The chemical problem at this site is to cover greasy side chains that lie among charged ones, along both helices and extended loops. The target is a prevent-host-death protein from Bacteroidota, possibly a single domain of it, and the binder is a 94-residue minibinder. All structures here are computed, so every effect on binding is a prediction, not a measurement.

Target sequence: MNILEVTSREFRENQKAYFEIVDQGDRVIIKRGKKHSYLLMPIEPKEYKISEGMELKINDAIKEAAEGKTINVKTKERLDELLKSL

Starting binder: STEAEKVLKRILKVIDEYGDDYEGAPEEYYDAVELLLNIFLKLKNVEDYREFAQFLAFRYKFKDEKDEEKLKELAKNIKSKKDLVEFLKQLFKV

Predicted starting complex, target first:
Amino acid sequence: MNILEVTSREFRENQKAYFEIVDQGDRVIIKRGKKHSYLLMPIEPKEYKISEGMELKINDAIKEAAEGKTINVKTKERLDELLKSL
Amino acid sequence: STEAEKVLKRILKVIDEYGDDYEGAPEEYYDAVELLLNIFLKLKNVEDYREFAQFLAFRYKFKDEKDEEKLKELAKNIKSKKDLVEFLKQLFKV
Repeated sequence: MNILEVTSREFRENQKAYFEIVDQGDRVIIKRGKKHSYLLMPIEPKEYKISEGMELKINDAIKEAAEGKTINVKTKERLDELLKSL
Repeated sequence: STEAEKVLKRILKVIDEYGDDYEGAPEEYYDAVELLLNIFLKLKNVEDYREFAQFLAFRYKFKDEKDEEKLKELAKNIKSKKDLVEFLKQLFKV
């Protein structure tokens, strides 16, 4: 993993290249003056990772769907009813 | 993070592909909508709604960038059941 430090101007002038660099797993630090530094990175799975407890709830719902134990949503009226019941 | 994620990506692809005509969509679309709704019905609080909605919005690349941006914004701002419904309407395009 490489870490590249670039000025705000360099980033602005070469945005596509720096996006591609971070997509490949390297890091880009964008410096704005002496006091501000920003890390450019893709949103990684761990940042929007579901919790273990939620994963269990999702897996249970998937199992119920495979067993035919789900609500039916074949019409817009039925969908509207279900959305209201939330 | 592996098998559940694969299933969710597949159903989001179906919803993204067929969501323009809810009543004319194939049975596969209705099955995808039903599965997502059943997951949300198992969640019992706003924090869980927001967590799962953000997972859906940020982990799948939707065909229309404006739809994707709207979904991400709605998901981040879920603070009530009403906000969840707005997110779902955008997702299902209804």

The baseline is the best design so far, initially the starting binder. Edited residues belong to the binder, and the residues they touch belong to the target.

## Candidate 1

Aspartate goes in place of Val33, asparagine in place of Leu41 and leucine in place of Glu51. Val33 grazes Val73 and Leu79, Leu41 packs against Ile71 and Leu86, and Glu51 hydrogen-bonds to Ser51 and touches Met54.

Applied to the baseline, these edits are predicted to strongly disfavor binding. No reliable pose emerges. A charge beside greasy residues and the loss of hydrogen bonds are both plausible costs.

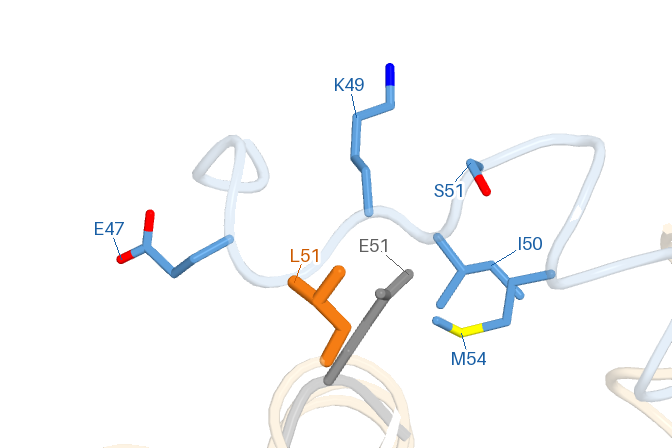
Leucine in place of Glu51 near target Ile50, Ser51 and Met54, with the old side chain gray, the new one orange and target residues blue. Each close-up shows one of several predicted models, with close polar atoms joined by dashes; the text counts only contacts that most of the models share.

## Candidate 2

Leucine goes in place of Ile15, tyrosine in place of Phe55 and arginine in place of Glu68. Only Phe55 has a steady partner, Ile50.

Relative to the baseline, this is predicted to be an equivalent binder, so the baseline stays. Tyr55 keeps Ile50 and adds Tyr48, to no evident benefit.

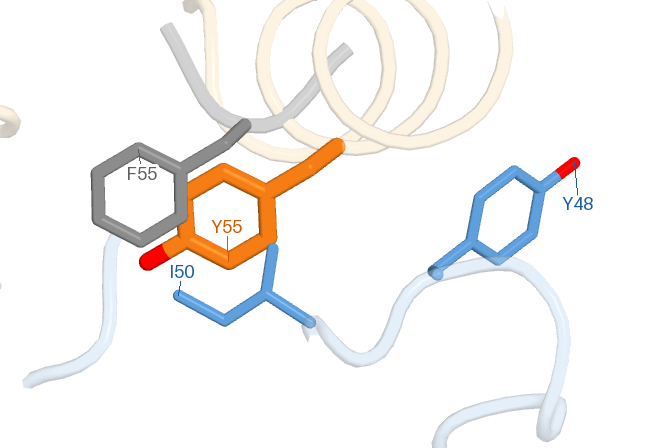
Tyrosine in place of Phe55, with target Tyr48 and Ile50.

## Candidate 3

Methionine goes in place of Ser1, leucine in place of Phe52 and tyrosine in place of Phe55. Ser1 has no steady partner, Phe52 touches Met54 and Ile58, and Phe55 touches Ile50.

With these edits, computed binding comes out about equal to the baseline, which stands. Leu52 loses Ile58, while Tyr55 spans Tyr48, Lys49 and Ile50. Either aromatic ring seems acceptable at 55.

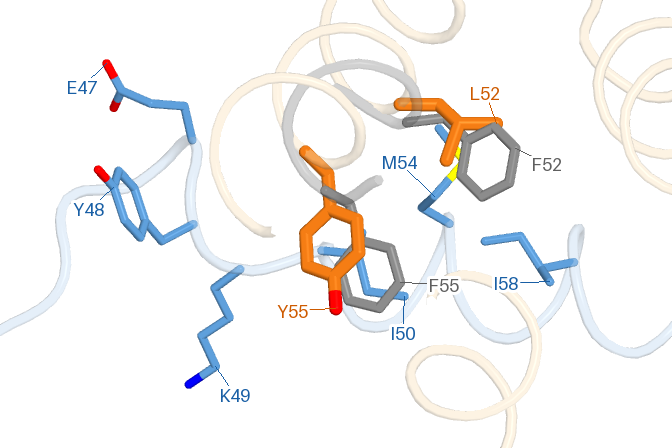
Tyrosine in place of Phe55 and leucine in place of Phe52, with target Tyr48, Ile50, Met54 and Ile58.

## Candidate 4

Tyrosine goes in place of Ser1, leucine in place of Glu34 and glutamine in place of Arg59. Ser1 is free, and Arg59 brushes Pro45 and Tyr48. Glu34 lies along Ile71 to Val73, hydrogen-bonding to the Val73 backbone and pairing with Lys74.

Flagging these edits: predicted looser than the baseline. Tyr1 gains a hydrogen bond to Glu44, but Leu34 retains only Ile71. The likely cost is that a hydrocarbon cannot replace glutamate's polar bonds.

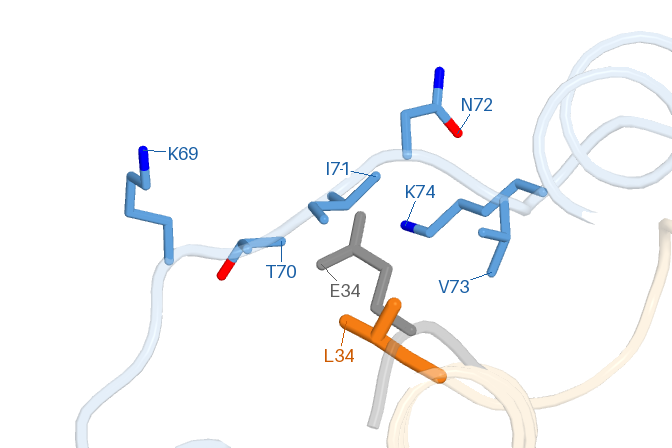
Leucine in place of Glu34 beside the target loop from Lys69 to Lys74.

## Candidate 5

Glutamine goes in place of Tyr30, lysine in place of Asn38 and phenylalanine in place of Asp48. Tyr30 touches Lys74, Asn38 touches Thr70 and Ile71, and Asp48 lies against Met54 and pairs with Lys57.

Applied to the baseline, the set is predicted to favor binding, and it becomes the new baseline. Gln30 keeps Lys74. Lys38 forms a salt bridge with Glu64, hydrogen-bonds to the Lys69 backbone and packs against Ala65 and Ile71. Phe48 covers Met54 and Lys57. Lysine's reach and the ring's greasy face may both help, though neither is isolated.

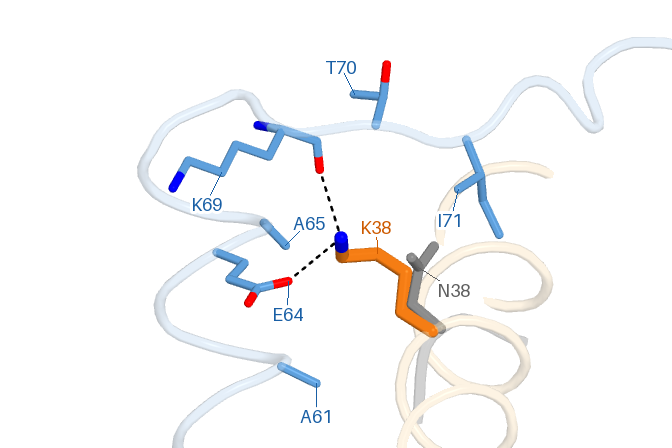
Lysine in place of Asn38, with target Glu64, Ala65, Lys69 and Ile71.

## Candidate 6

Leucine goes in place of Glu34, histidine in place of Phe48 and valine in place of Lys89. Glu34 now hydrogen-bonds to the Ile71 backbone, Phe48 covers Met54 and Lys57, and Lys89 grazes Leu83.

Relative to the baseline, this is predicted to be a far poorer binder. Its placement is uncertain. Leucine at 34 again accompanies a decline, although the more polar ring at 48 could contribute.

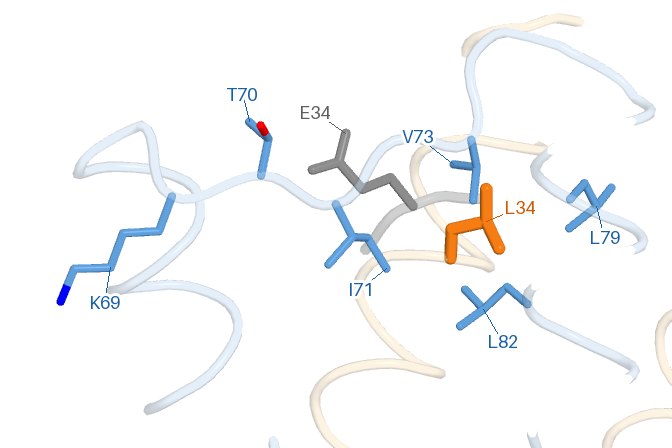
Leucine in place of Glu34, laid onto the baseline pose near target Thr70, Ile71 and Val73.

## Candidate 7

Leucine goes in place of Tyr22, tryptophan in place of Gln30 and leucine in place of Phe92. Tyr22 hydrogen-bonds to the Val73 backbone and touches Thr75, Lys76 and Leu79. Gln30 touches Lys74, and Phe92 skims Leu79.

With these edits, predicted binding comes out stronger than for the baseline, and all three carry forward. Leu22 keeps only Lys76, while Trp30 spreads across Val73, Lys74, Thr75 and Leu79 and hydrogen-bonds to the Lys74 backbone. Leu92 settles against Leu79. The broad indole appears to take over the surface that the tyrosine vacates.

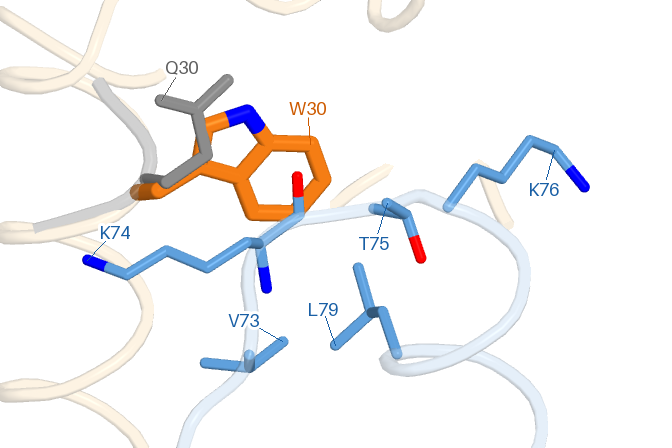
Tryptophan in place of Gln30, with target Val73 to Lys76 and Leu79.

## Candidate 8

Alanine goes in place of Tyr29, glutamate in place of Asp31 and glutamine in place of Leu43. Tyr29 has no steady partner, Asp31 pairs with Lys74, and Leu43 rests on Met54 and Lys57.

Flagging these edits: predicted much looser than the baseline. The model finds no convincing arrangement. Glutamine may cover the greasy Met54 poorly, and removing Tyr29 could disturb the binder's own packing.

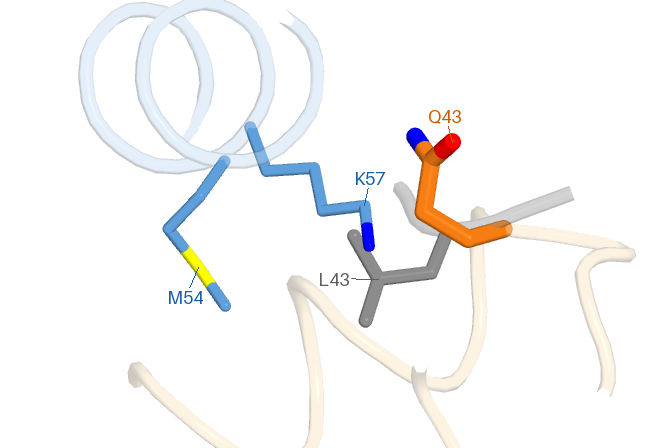
Glutamine in place of Leu43, with target Met54 and Lys57.

## Candidate 9

Aspartate goes in place of Glu23, glutamine in place of Leu43 and tyrosine in place of Phe58. Glu23 makes no lasting contact, Leu43 meets Met54 and Lys57, and Phe58 meets Tyr48.

Applied to the baseline, the set is predicted to sharply disfavor binding. The pose is again unresolved. Gln43 is shared with the previous candidate and is the likeliest culprit, as the other edits are conservative.

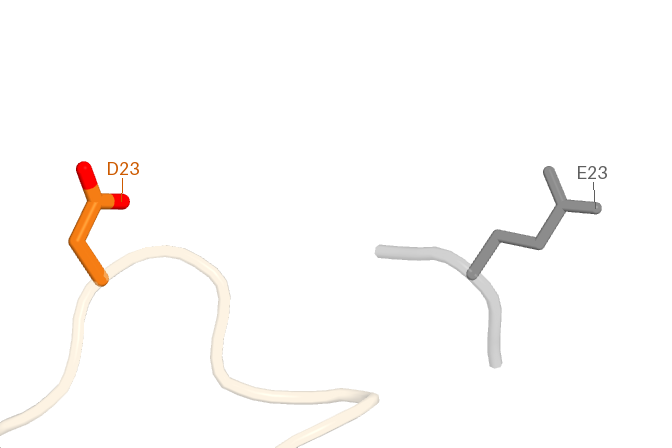
Aspartate in place of Glu23, laid onto the baseline pose, with no target residue close enough to draw.

## Candidate 10

Isoleucine goes in place of Leu22, leucine in place of Phe58 and valine in place of Leu92. The old residues touch Lys76, Tyr48 and Leu79, respectively.

Relative to the baseline, this is modelled as a much poorer binder. Ile22 and Leu58 keep their partners, but Val92 hardly reaches Leu79. Shorter reach and the missing ring may matter, though the contacts do not explain so large a drop.

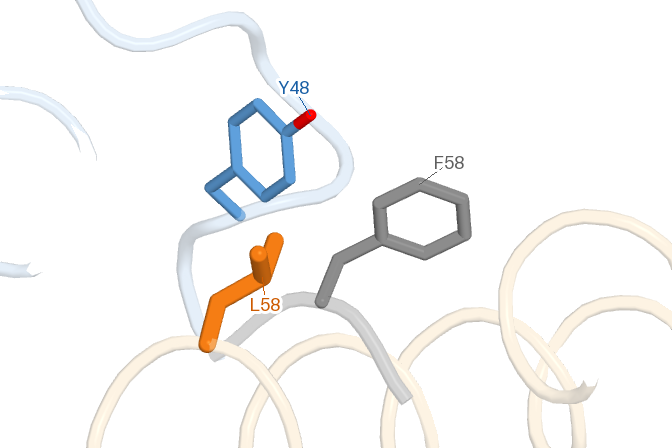
Leucine in place of Phe58, with target Tyr48.

## Candidate 11

Methionine goes in place of Val7, tyrosine in place of Phe48 and asparagine in place of Leu92. Val7 touches Ile62, Phe48 lies over Gly53, Met54 and Lys57, and Leu92 touches Leu79.

With these edits, predicted binding comes out far weaker than for the baseline. No dependable complex results. Asparagine is a poor chemical match for Leu79, and the other edits might crowd the target helix.

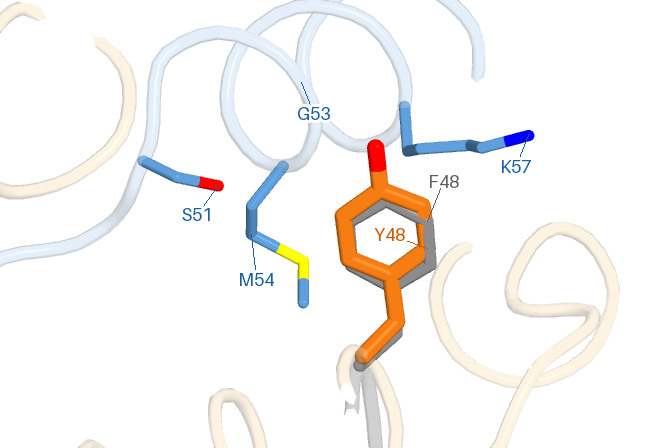
Tyrosine in place of Phe48, with target Gly53, Met54 and Lys57.

## Candidate 12

Arginine goes in place of Thr2, tyrosine in place of Trp30 and histidine in place of Glu34. Thr2 hydrogen-bonds to Glu55, Trp30 covers Val73 to Thr75 and Leu79, and Glu34 hydrogen-bonds to Thr70 and the Ile71 backbone.

Flagging these edits: predicted far looser than the baseline. The binder has no settled position. Tyr30 served in the starting design, but with Tyr22 gone it may leave too much of this loop uncovered. Losing Glu34 could compound that.

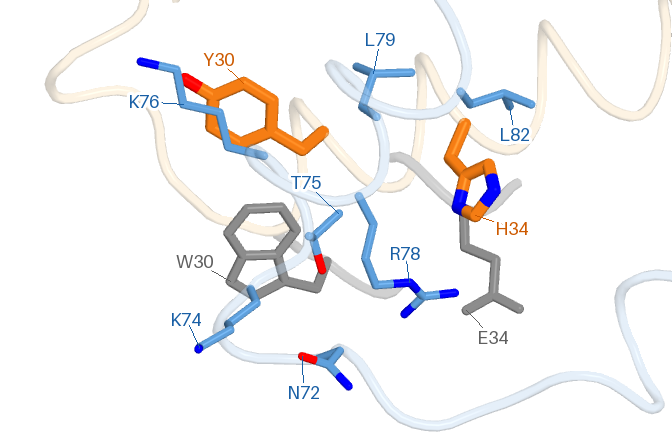
Histidine in place of Glu34 and tyrosine in place of Trp30, with target Asn72, Lys74, Thr75 and Leu79.

## Candidate 13

Alanine goes in place of Leu35, tyrosine in place of Lys42 and alanine in place of Leu92. Leu35 touches Ala61 and Ile62. Lys42 lies along Lys57, Asp60 and Ala61 and pairs with Glu64, while Leu92 touches Leu79.

Applied to the baseline, these edits are predicted to heavily disfavor binding. The modelled placement is unreliable. The alanines probably leave gaps, and tyrosine cannot supply the salt bridge.

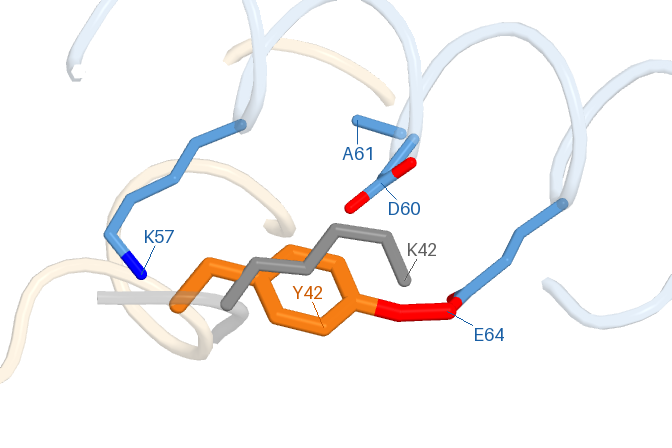
Tyrosine in place of Lys42, with target Lys57, Asp60, Ala61 and Glu64.

## Candidate 14

Serine goes in place of Trp30, tyrosine in place of Leu37 and histidine in place of Val94. Trp30 covers Val73 to Thr75 and Leu79, Leu37 grazes the greasy patch around Leu82, and Val94 touches Lys76 and Leu79.

Relative to the baseline, this is predicted to be a far poorer binder. Tyr37 packs against Ile71, Leu82 and Leu86 and hydrogen-bonds to Ser85. However, Ser30 holds only Val73, and His94 loses Lys76. The missing indole surface probably outweighs the gains.

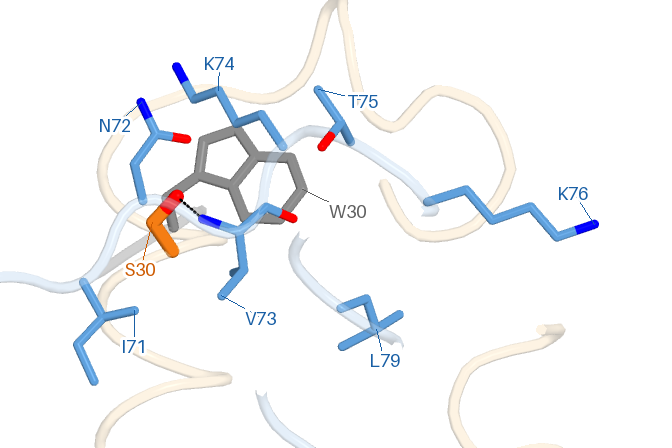
Serine in place of Trp30, with target Ile71 to Lys76 and Leu79.

## Candidate 15

Phenylalanine goes in place of Leu37, valine in place of Lys38 and alanine in place of Leu43. Leu37 makes only glancing contacts, Lys38 bonds to Glu64 and the Lys69 backbone, and Leu43 rests on Met54 and Lys57.

With these edits, computed binding comes out much weaker than for the baseline. Phe37 reaches Leu79, Leu82 and Leu83, but Val38 forfeits the polar bonds and Ala43 loses Met54. Extra packing at 37 apparently cannot compensate.

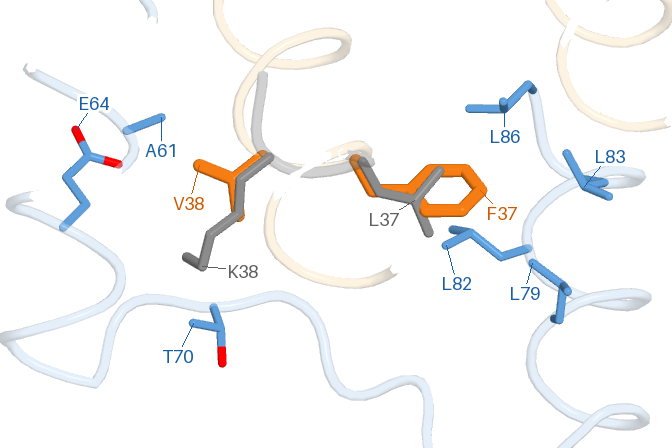
Valine in place of Lys38 and phenylalanine in place of Leu37, with target Glu64, Thr70, Leu79, Leu82 and Leu83.

## Candidate 16

Isoleucine goes in place of Thr2, arginine in place of Glu34 and isoleucine in place of Leu41. Thr2 hydrogen-bonds to Glu55, Glu34 bonds to Thr70 and the Ile71 backbone, and Leu41 brushes Ile71 and Leu86.

Flagging these edits: predicted much looser than the baseline. No trustworthy pose appears. Arginine probably cannot accept glutamate's hydrogen bonds, and it brings positive charge near the target's Lys74.

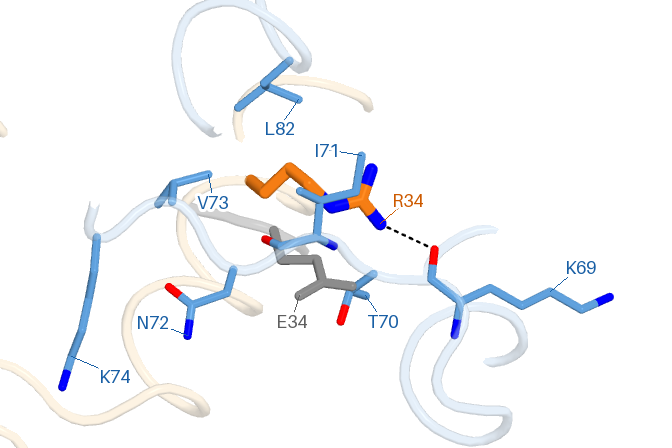
Arginine in place of Glu34 beside target Lys69 to Lys74.

## Candidate 17

Lysine goes in place of Glu5, glutamate in place of Arg59 and methionine in place of Val85. Glu5 touches Ile50, and Val85 skims Leu83 and Leu86. Arg59 pairs with Glu44 and hydrogen-bonds to the Tyr48 backbone.

Applied to the baseline, the set is predicted to strongly disfavor binding. The complex is poorly defined. Reversing the charge at 59 plausibly turns attraction to Glu44 into repulsion.

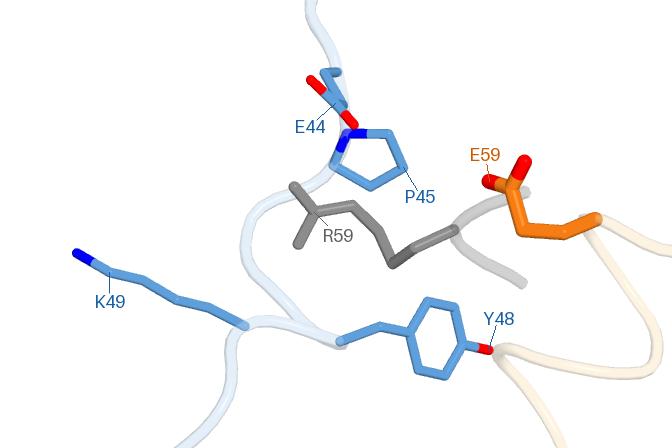
Glutamate in place of Arg59, laid onto the baseline pose near target Glu44, Pro45 and Tyr48.

## Candidate 18

Proline goes in place of Val33, threonine in place of Leu37 and methionine in place of Phe55. Val33 touches Val73, Leu37 grazes the patch around Leu82, and Phe55 touches Ile50.

Relative to the baseline, this is predicted to be a much poorer binder. Its docking remains uncertain. Proline lacks a backbone NH and may distort the binder's second helix, which supplies much of the interface.

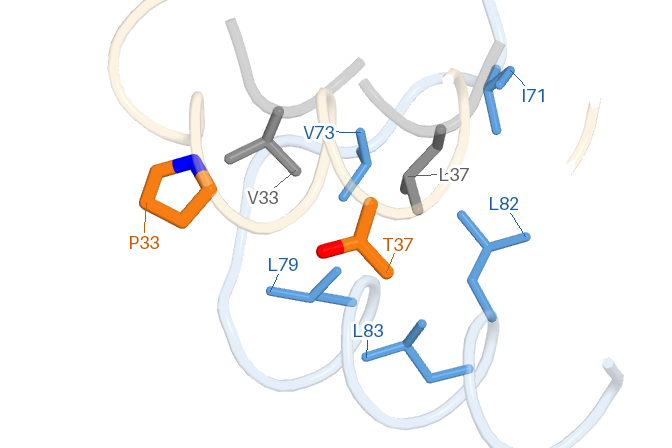
Threonine in place of Leu37 and proline in place of Val33, laid onto the baseline pose near target Val73, Leu79 and Leu82.

## Candidate 19

Asparagine goes in place of Leu41, tyrosine in place of Phe58 and phenylalanine in place of Val94. Leu41 brushes Ile71 and Leu86, Phe58 meets Tyr48, and Val94 touches Lys76 and Leu79.

With these edits, predicted binding comes out stronger than for the baseline, and all three are kept. Asn41 only skims Ile71, and Tyr58 retains Tyr48. Phe94 extends across Lys76, Leu79, Asp80 and Leu83, making its larger surface the likeliest source of the gain. Asn41 and Tyr58 are tolerated here, which shifts suspicion to their companions in candidates 1 and 9.

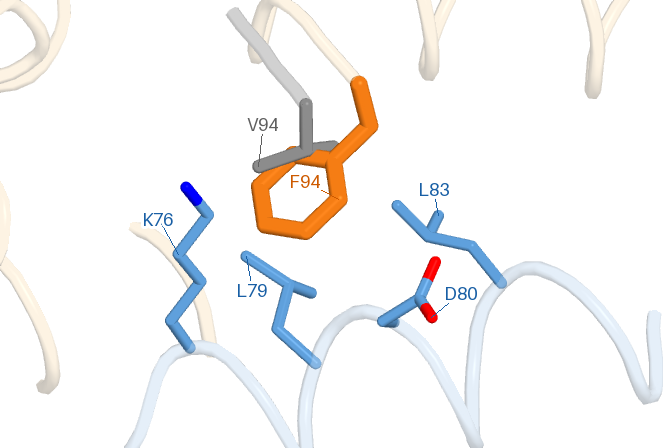
Phenylalanine in place of Val94, with target Lys76, Leu79, Asp80 and Leu83.

## The resulting design

Candidate 19 is the best overall, with a confidently modelled interface and far better predicted binding than the start. It carries Leu22, Trp30, Lys38, Asn41, Phe48, Tyr58, Leu92 and Phe94.

Final binder: STEAEKVLKRILKVIDEYGDDLEGAPEEYWDAVELLLKIFNKLKNVEFYREFAQFLAYRYKFKDEKDEEKLKELAKNIKSKKDLVEFLKQLLKF

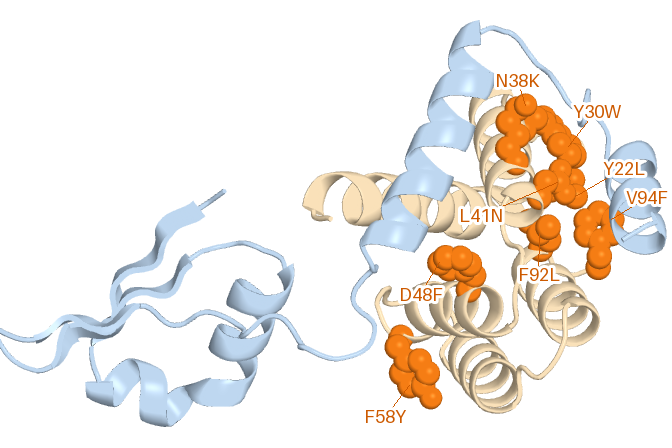
The final complex, with the target pale blue, the binder pale orange and side chains that differ from the start as orange spheres.

## What this target wants

The predictions favor broad hydrophobic cover on the target's helices, although no edit is tested alone. Binder Leu43 and Phe48 cover target Met54 and Lys57, while binder Val7, Leu8, Leu35 and Ile39 meet the stretch from target Ile58 to Ile62. Binder Trp30, Leu92 and Phe94 surround target Leu79. Aromatic rings at binder positions 55 and 58 suit target Ile50 and Tyr48.

The target's loops and acidic residues call for polar partners. The predictions favor binder Glu34 at target Thr70 and Ile71, Asp31 at Lys74, Glu51 at Ser51, Lys38 and Lys42 at Glu64, and Arg59 at Glu44.

They argue against replacing binder Glu34, shrinking Trp30, putting small or polar residues at 43 or 92, reversing the charge at 59, or placing aspartate or proline at 33. Added packing does not appear to repay the loss of these anchors.